The target is GTP cyclohydrolase 1 from Bacteroidota, the enzyme that begins folate biosynthesis. The site is the edge of a β-strand near its C-terminus, with the adjoining helices and loops.

Target sequence, which may be one domain of the protein: MLTEDTITENERSIAFDTPLRTDAFELDDDAKMKLIEHHFAGIMQALGLDLADDSLRDTPRRVAKMYVKEIFSGLDPANKPVPALFKNPFQYGQMLVERNIAVFSNCEHHFVPITGKAHVAYISNGQVIGLSKLNRIVQYCSQSPQLQERLTIQIAMMLKEALETDDVAVIIDAHHHCVSSRGVKDTDSMTLTAEYSGKFLEPETKKEFLSYINL

Starting design, a 63-residue minibinder: NILDIFLFVSSIENLRFFEIRPHREDGKTYYSLVFYVKEDDKWYRYTIYLDEDGNIISMRRRQ

In silico complex, binder last:
């Protein structure tokens, strides 16, 4: 197994950002929704669905709104959460952990859900972030077409930026519904990813973090 | 099991990223591990396949 992965690997290891066109935000939300509605109606028609039926007539509009305003709203950096930091010098040097943050994302290969849990940690430099902001960072990163590897790294990068520290860790334990929803009987397929930076590169720091979470 | 593999890999010094993914073929389970570790100021990517008992099937290291 020493062949084509080298070239592909180097390309993937460079791209931490979602692949967006340079003109991705020239259209406003309403224009994007109209285009998505039109194209999704085409998908349904190609599948042979009768769009005159009351139950299906508005499905393209509902999907377009969901895509733009909800499950892929993280593509728009205007939705990026603004960090709210609080000074607490008694927290200096302490590890802060939030476990079991819900992850709901979509695989970029099939646009099918990825669901699971994220566990995040940082070592405070005298500043702390509100727990709701940690959840919003995870949610924002999850609200785009994703690879679990990229999702994990993007959350860590946003935590470092928001907390102004390198001392962060992110673990994601998630189920890829593209495996289970396509008739494959692999209901126990959970993929684990982790990103460790700063002090979390040290084994004892990882051990402390892992002692606070239940995987 | 996958948790034991996760805990062992997480104990490696200077490990930045890793992924553990189970695969299932013909009723047998095997695992793929991908991780990045810093050795002598260089980052290396390891790709390891393990059988269901945790024995290494194959291993590759790249810079």
């Amino acid at each position: 197994m020493l062949t084509e992965d080298t070239i592909t690997e180097n390309e993937r290891s460079i791209a931490f950002d979602t692949p967006l066109r340079t003109d991705a935000f020239e259209l406003d939300d309403d224009a994007k929704m109209k285009l998505i509605e039109h194209h999704f109606a085409g998908i349904m028609q190609a599948l042979g669905l009768d769009l005159a039926d009351d139950s299906l007539r508005d499905t393209p509009r509902r999907v377009a709104k969901m895509y733009v305003k909800e499950i892929f709203s993280g593509l728009d950096p205007a939705n990026k959460p603004v960090p709210a930091l609080f000074k607490n010098p008694f927290q200096y040097g302490q590890m802060l952990v939030e476990r079991n943050i819900a992850v709901f994302s979509n695989c970029e290969h099939h646009f099918v859900p990825i669901t699971g849990k994220a566990h995040v940690a940082y070592i405070s430099n005298g500043q702390v972030i509100g727990l709701s902001k940690l959840n919003r960072i995870v949610q924002y990163c999850s609200q785009s077409p994703q690879l679990q590897e990229r999702l994990t790294i993007q959350i860590a990068m946003m935590l470092k930026e928001a907390l102004e520290t390198d001392d962060v860790a992110v673990i994601i334990d998630a189920h890829h519904h593209c495996v289970s929803s396509r008739g494959v009987k692999d209901t126990d397929s959970m993929t684990l990813t982790a990103e460790y930076s700063g002090k979390f590169l040290e084994p004892e720091t990882k051990k402390e973090f892992l002692s606070y979470i239940n995987l | 099991n996958i948790l034991d593999i996760f805990l062992f890999v997480s104990s490696i010094e200077n490990l930045r990223f890793f992924e553990i993914r189970p695969h299932r073929e013909d009723g047998k389970t095997y695992y793929s591990l991908v991780f990045y570790v810093k050795e002598d100021d260089k980052w290396y990517r390891y790709t390891i396949y393990l059988d269901e008992d945790g024995n290494i099937i194959s291993m590759r290291r790249r810079q």

The binder's first strand pairs with the target's, making backbone hydrogen bonds from Arg16, Phe18 and Ile20 to target Tyr196, Ala194 and Leu192. Its first helix lies against a nonpolar patch that includes target Ile171, Leu210 and Leu215. The loop joining that helix to the strand meets target Leu201, Pro203 and Lys206.

All structures and binding outcomes here are computed, and none has been measured. Mutations are always in the binder, and each mutant is built on, and compared with, the best design so far.

## Mutant 1: Arg21→His

Arg21, in the first strand, only grazes target Thr191. The mutant is predicted to bind worse. It has no reliable bound structure, and so faint an original contact does little to explain the loss.

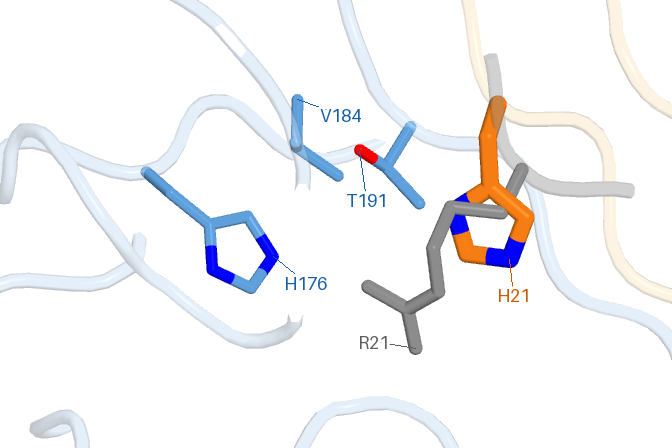
Arg21→His near target His176, Val184 and Thr191, with the old side chain in gray, the new one in orange and target residues in blue. Each close-up shows one of several predicted models, with close polar atoms joined by dashes; the description keeps to bonds found in a majority of the models.

## Mutant 2: Arg24→Gln

Arg24, further along that strand, rests against target Asp186. Predicted binding is about the same, and the mutation is not kept. Gln24 still reaches Asp186, while binder Tyr36 gains contact with target Ile14. A positive charge seems unnecessary here, despite the acidic neighbor.

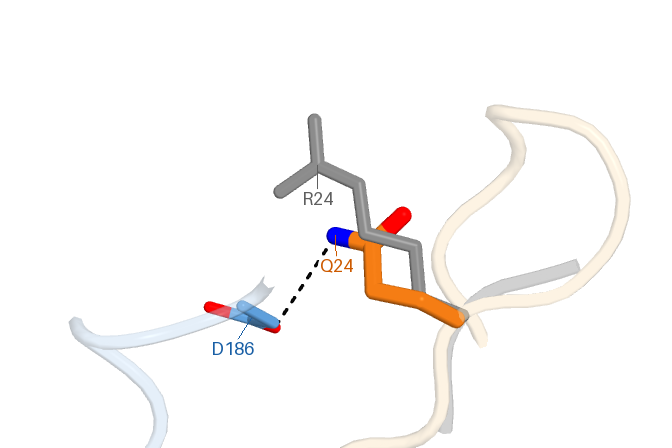
Arg24→Gln beside target Asp186.

## Mutant 3: Arg21→Pro/Arg62→Val

Arg21 lightly brushes target Thr191, and Arg62, in the fourth strand, has no lasting target contact. The modelled interface deteriorates sharply, leaving no trustworthy pose. Proline lacks a backbone NH and could distort the pairing strand, though its effect cannot be separated from that of Val62.

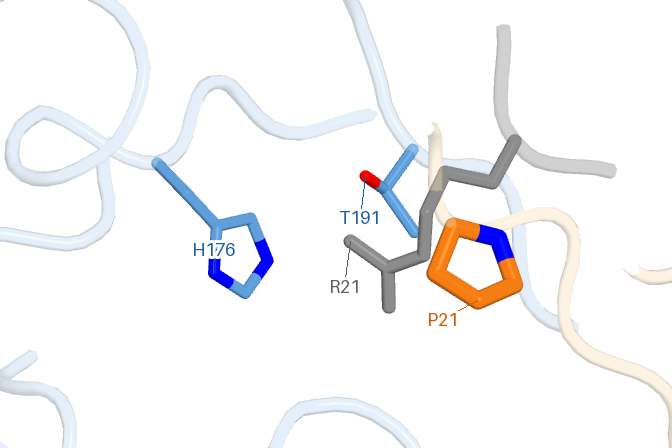
Arg21→Pro with target His176 and Thr191.

## Mutant 4: Ser10→Arg/Arg60→Gln

Ser10, in the first helix, hydrogen-bonds to target Tyr196, while Arg60, in the fourth strand, makes no consistent contact. The pair is computed to be unfavorable, and the binder's placement becomes uncertain. Arginine may be too large for the serine's space and would bring positive charge near target Lys206, but Gln60 could also contribute.

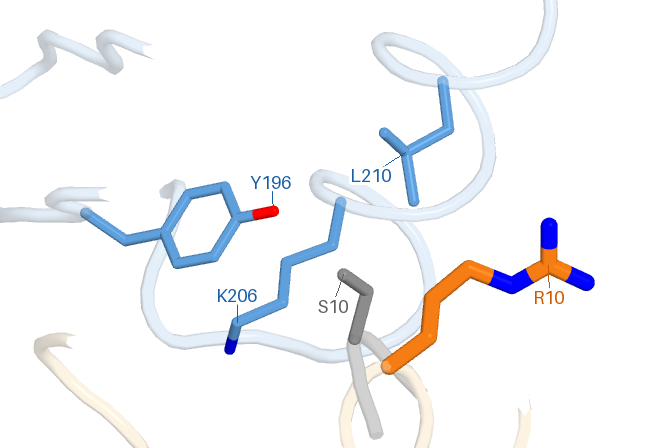
Ser10→Arg among target Tyr196, Lys206 and Leu210.

## Mutant 5: Leu15→Tyr/Gln63→Phe

Leu15, in the loop before the first strand, lies against target Tyr196 and hydrogen-bonds through its backbone to target Lys206. The terminal Gln63 has no regular partner on the target. This mutant is a poorer predicted binder, with no dependable pose. A ring at position 15 might crowd the loop, although neither mutation is tested alone.

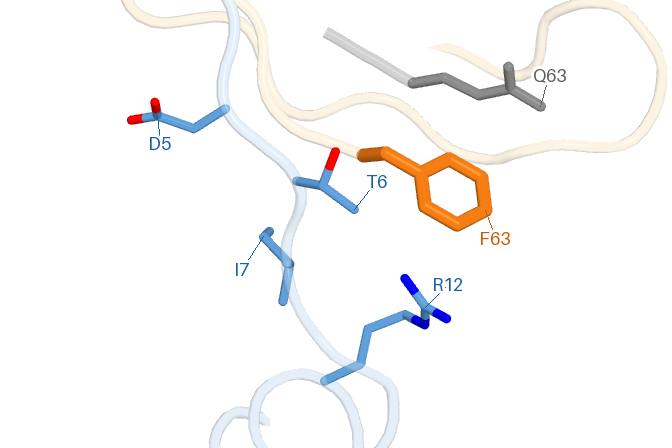
Gln63→Phe with target Asp5, Thr6, Ile7 and Arg12.

## Mutant 6: Phe6→Tyr/Arg21→Lys

Phe6, in the first helix, nestles among target Ile171, Leu192, Leu210 and Leu215, and Arg21 skims target Thr191. Predicted binding is essentially unchanged, so the starting design stays. Tyr6 keeps the nonpolar contacts and adds a hydrogen bond to target Tyr196. Lys21 settles against Thr191, while binder Ile2 loses Leu192. Both replacements preserve the character of the old side chain, which may be why the pair is tolerated.

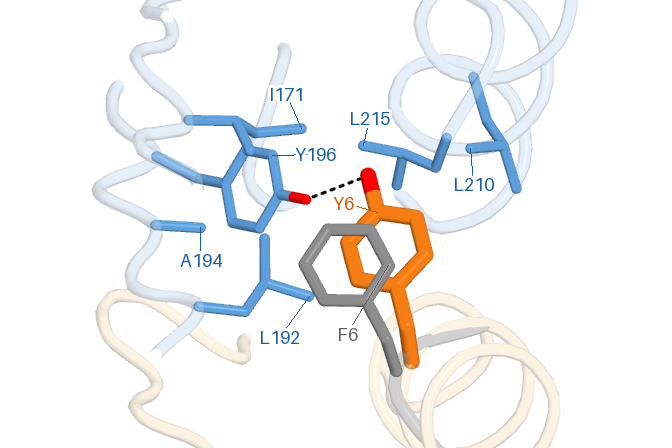
Phe6→Tyr among target Ile171, Leu192, Ala194, Tyr196, Leu210 and Leu215.

## Mutant 7: Leu3→Ala/Leu15→Phe

Leu3, early in the first helix, touches target Leu215, and Leu15 contacts target Tyr196 and Lys206. Together the mutations are predicted to weaken binding. No clear bound arrangement emerges. Alanine may fall short of Leu215, phenylalanine may overfill the space beside Tyr196, or both.

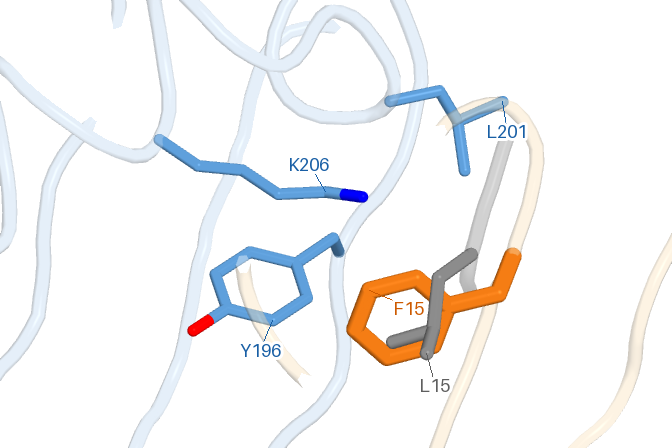
Leu15→Phe near target Tyr196, Leu201 and Lys206.

## Mutant 8: Leu15→Phe/Tyr36→Lys

Leu15 sits against target Tyr196 with its backbone bonded to target Lys206. Tyr36, in the second strand, has no persistent target contact in the starting design. The mutant is predicted to bind worse and cannot be placed with confidence. Every mutant with a ring at position 15 has lost ground, suggesting that leucine fits better, but each carries a second mutation.

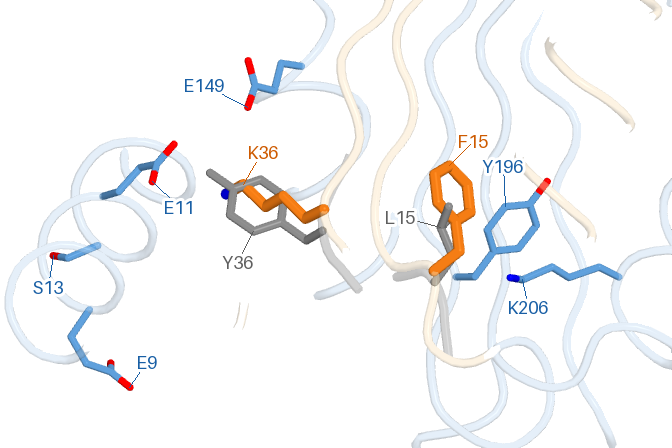
Leu15→Phe/Tyr36→Lys with target Glu9, Glu11, Ser13, Glu149, Tyr196 and Lys206.

## Mutant 9: Phe6→His

Phe6 covers the patch formed by target Ile171, Leu192, Leu210 and Leu215. The modelled interface is neither better nor worse, and the mutation is set aside. His6 keeps Leu192 and Leu210, loses the others and hydrogen-bonds to target Tyr196. Binder Phe18 now touches Leu192 too. These gains may offset the smaller, more polar ring.

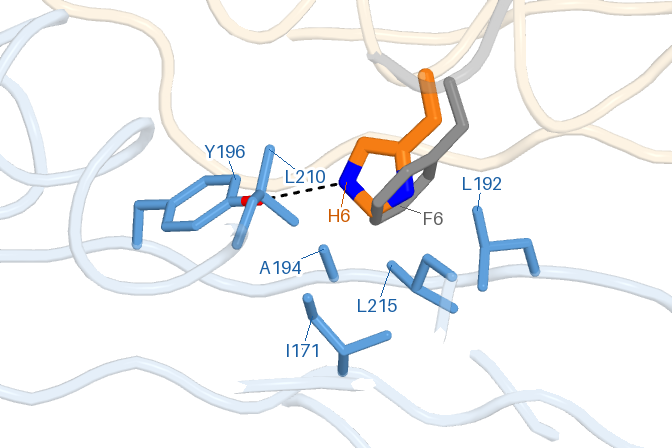
Phe6→His with target Ile171, Leu192, Ala194, Tyr196, Leu210 and Leu215.

## Mutant 10: Phe6→Ser

This mutation removes the ring from that same nonpolar patch. Predicted binding stays about level, and Phe6 is retained. Ser6 is only just within reach of target Leu192, Leu210 and Leu215. Binder Ser10 gains contact with target Lys206 and Phe18 with Leu192, while Ile12 loses its backbone hydrogen bond to Lys206. Since Tyr, His and Ser are all tolerated, Phe6 appears less essential than its broad contacts imply.

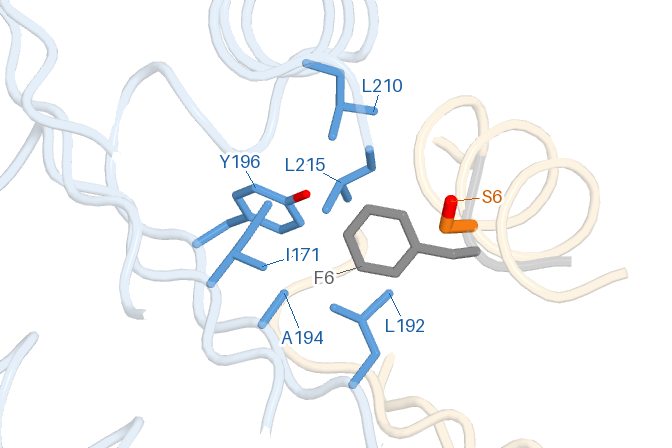
Phe6→Ser facing target Ile171, Leu192, Ala194, Tyr196, Leu210 and Leu215.

## Mutant 11: Leu3→Phe/Phe18→His

Leu3 meets target Leu215. Phe18, in the paired strand, shares backbone hydrogen bonding with target Ala194 and leans on both Ala194 and Tyr196. The combination is computed to be strongly unfavorable, with no credible pose. A polar ring may be costly to bury in the middle of the pairing, though the bulkier Phe3 may share the blame.

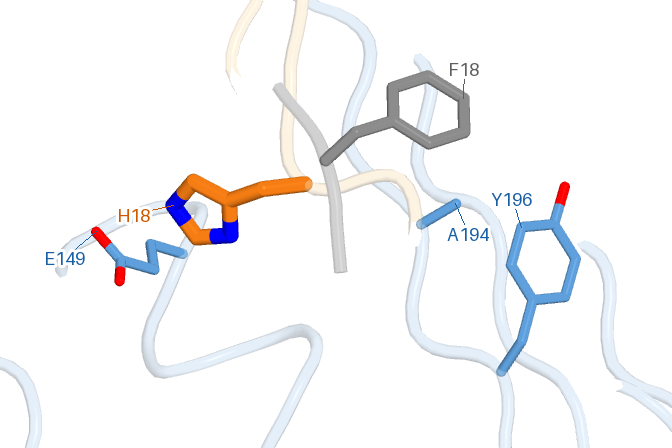
Phe18→His laid onto the earlier design's pose, with target Glu149, Ala194 and Tyr196.

## Mutant 12: Ile12→Asp/Ile20→His

Ile12, in the loop, hydrogen-bonds through its backbone to target Lys206, and Ile20 pairs with the backbone of target Leu192. The mutant is a much poorer predicted binder, and its position on the target is unresolved. Both contacts are main-chain ones, so the isoleucines may matter by holding the loop and strand in shape. Their separate roles are unknown.

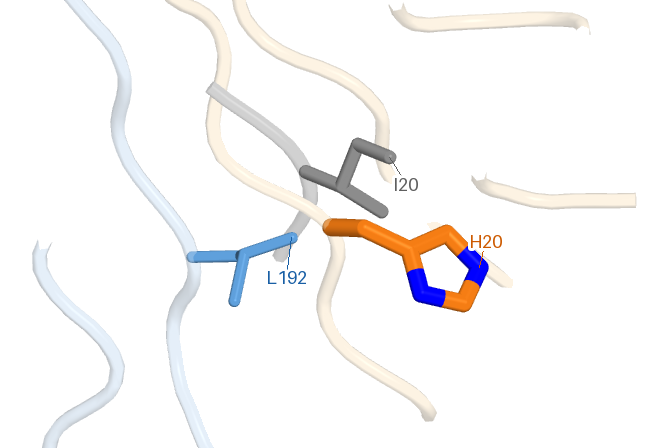
Ile20→His beside target Leu192.

## Mutant 13: Phe6→Tyr/Phe17→Trp

Phe6 lies on the target's nonpolar patch, while Phe17, in the first strand, fits against target Glu149, Ile153 and Thr193. The modelled interface deteriorates, and no firm pose is found. Tyr6 is tolerated in mutant 6, so suspicion falls on tryptophan being too large for this recess, although it is not tested alone.

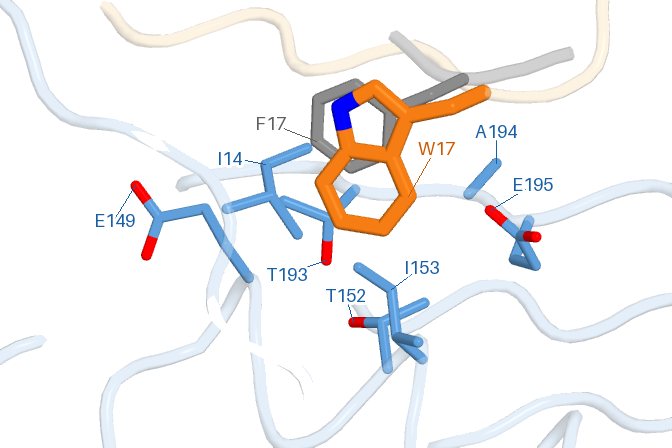
Phe17→Trp among target Ile14, Glu149, Thr152, Ile153, Thr193, Ala194 and Glu195.

## Mutant 14: Leu7→Tyr

Leu7, in the first helix, makes only glancing contact with target Leu210. The mutation is predicted to strengthen binding, and this mutant becomes the best design so far. Tyr7 sits properly against Leu210, while binder Arg24 loses target Asp186. The longer aromatic side chain probably covers nonpolar surface that leucine can hardly reach.

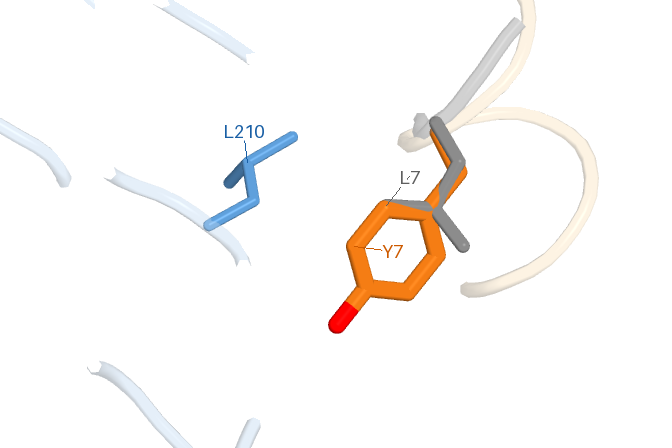
Leu7→Tyr beside target Leu210.

## Mutant 15: Arg21→His

In the design carrying Tyr7, Arg21 rests on target Thr191. With histidine it is predicted to bind worse, so Arg21 stays. His21 still touches Thr191, but binder Arg16 loses its backbone bond to target Tyr196. Binder Phe17 leaves target Glu149 and Ile153 for Tyr196, and Phe18 picks up Glu149, suggesting that the strand has shifted. A long, positive side chain may help seat it near Glu149, which would fit the tolerance of lysine and the losses with histidine and proline.

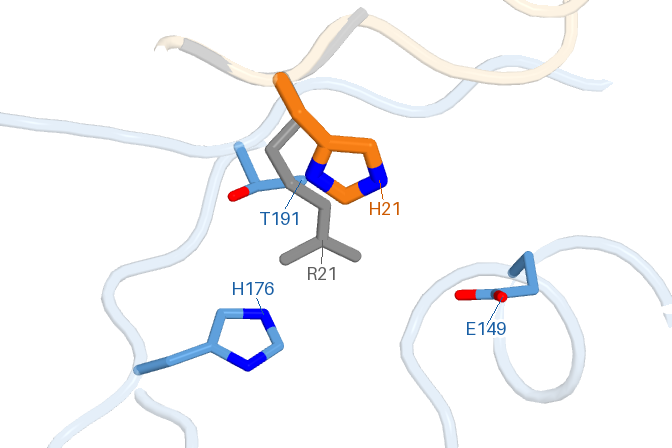
Arg21→His with target Glu149, His176 and Thr191.

## Mutant 16: Phe18→Ile/Arg62→Asn

In the best design so far, Phe18 contacts target Ala194 and bonds to its backbone, while Arg62 forms a salt bridge with target Asp5. The modelled interface improves greatly, and both mutations are carried forward alongside Tyr7. Ile18 keeps the same interactions with Ala194, Asn62 has no sustained target contact, and binder Tyr7 now reaches target Leu215 as well.

Isoleucine is nonpolar, unlike the histidine tried earlier, and its β-branching favors strands. It may steady the pairing and let the helix settle closer. However, the contact changes are modest for so large a gain, and neither mutation can take the credit alone.

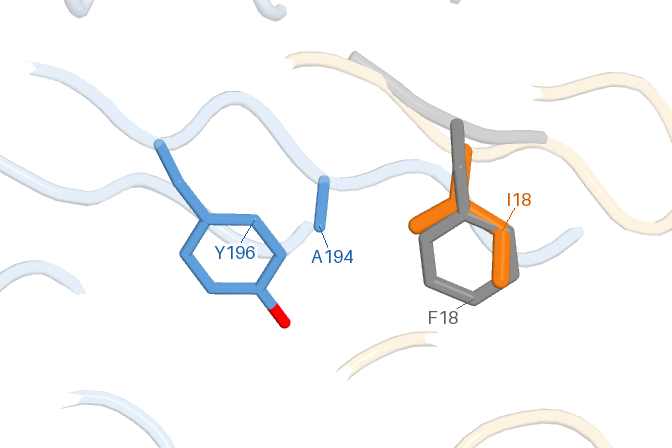
Phe18→Ile near target Ala194 and Tyr196.

## Mutant 17: Tyr36→Glu

Tyr36, in the second strand, now lies against target Ile14. The mutation is predicted to weaken binding severely and is dropped. No convincing pose remains. A charged side chain is probably a poor substitute for a ring beside isoleucine, consistent with the loss in the mutant carrying Lys36. Tyrosine may also support the binder's own sheet.

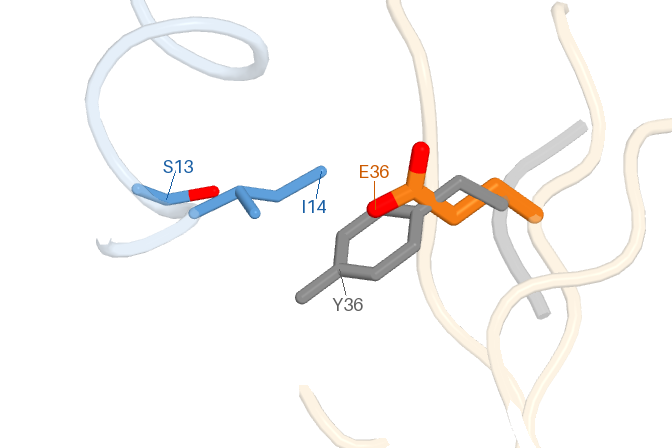
Tyr36→Glu laid onto the earlier design's pose, with target Ser13 and Ile14.

## Mutant 18: Leu3→Ala/Tyr36→Glu

Leu3 contacts target Leu215, and Tyr36 contacts target Ile14. This mutant is a far poorer predicted binder, again without a reliable placement, and is not kept. Glu36 alone produces a large predicted loss, so the result says little about Ala3 except that it offers no rescue.

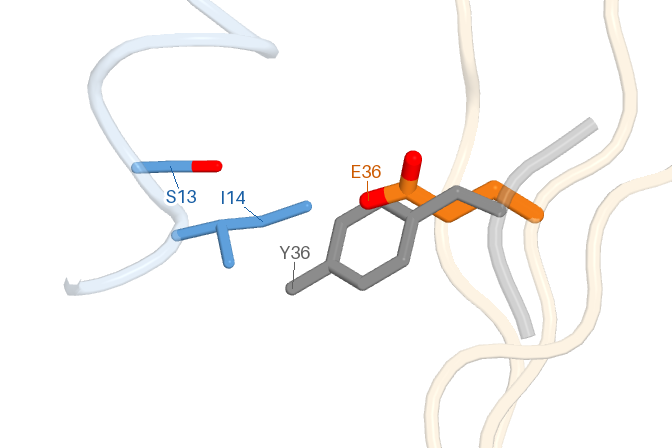
Tyr36→Glu in the double mutant, laid onto the earlier design's pose, with target Ser13 and Ile14.

## The final design

The best design overall is mutant 16, which differs from the start by Leu7→Tyr/Phe18→Ile/Arg62→Asn. It is predicted to bind far better than the starting design, and its interface is modelled with confidence.

Final sequence: NILDIFYFVSSIENLRFIEIRPHREDGKTYYSLVFYVKEDDKWYRYTIYLDEDGNIISMRRNQ

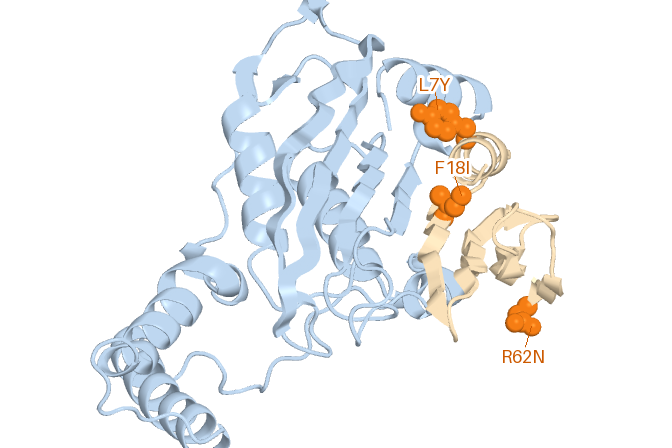
The whole final complex, with the target in pale blue, the binder in pale orange and the side chains that differ from the start as orange spheres.

## What this target wants

The predictions favor a binder strand that pairs through positions 16, 18 and 20 with target Tyr196, Ala194 and Leu192. Nonpolar, β-branched residues appear to suit positions 18 and 20, and phenylalanine at 17 fits against target Ile153. Long, positive side chains flank them: in the final model, Arg16 forms a salt bridge with target Glu195 and Arg21 with target Glu149, which also lies close to the like-charged binder Glu19.

On the helix, the predictions favor tyrosine at position 7, reaching target Leu210 and Leu215, while position 6 accepts varied side chains. The best design keeps Leu3 against Leu215, and small Ser10 and aliphatic Leu15 against Tyr196. Its loop backbone bonds to target Leu201 and Lys206, and Tyr36 covers target Ile14. Positive charge seems dispensable at positions 24 and 62.

The clearest things to avoid are histidine at 21 and glutamate at 36, each computed to be unfavorable on its own. Proline in the pairing strand, polar residues at 12, 18 or 20, and bulkier ones at 3, 10, 15 or 17 also accompany predicted losses, but that evidence comes only from double mutants.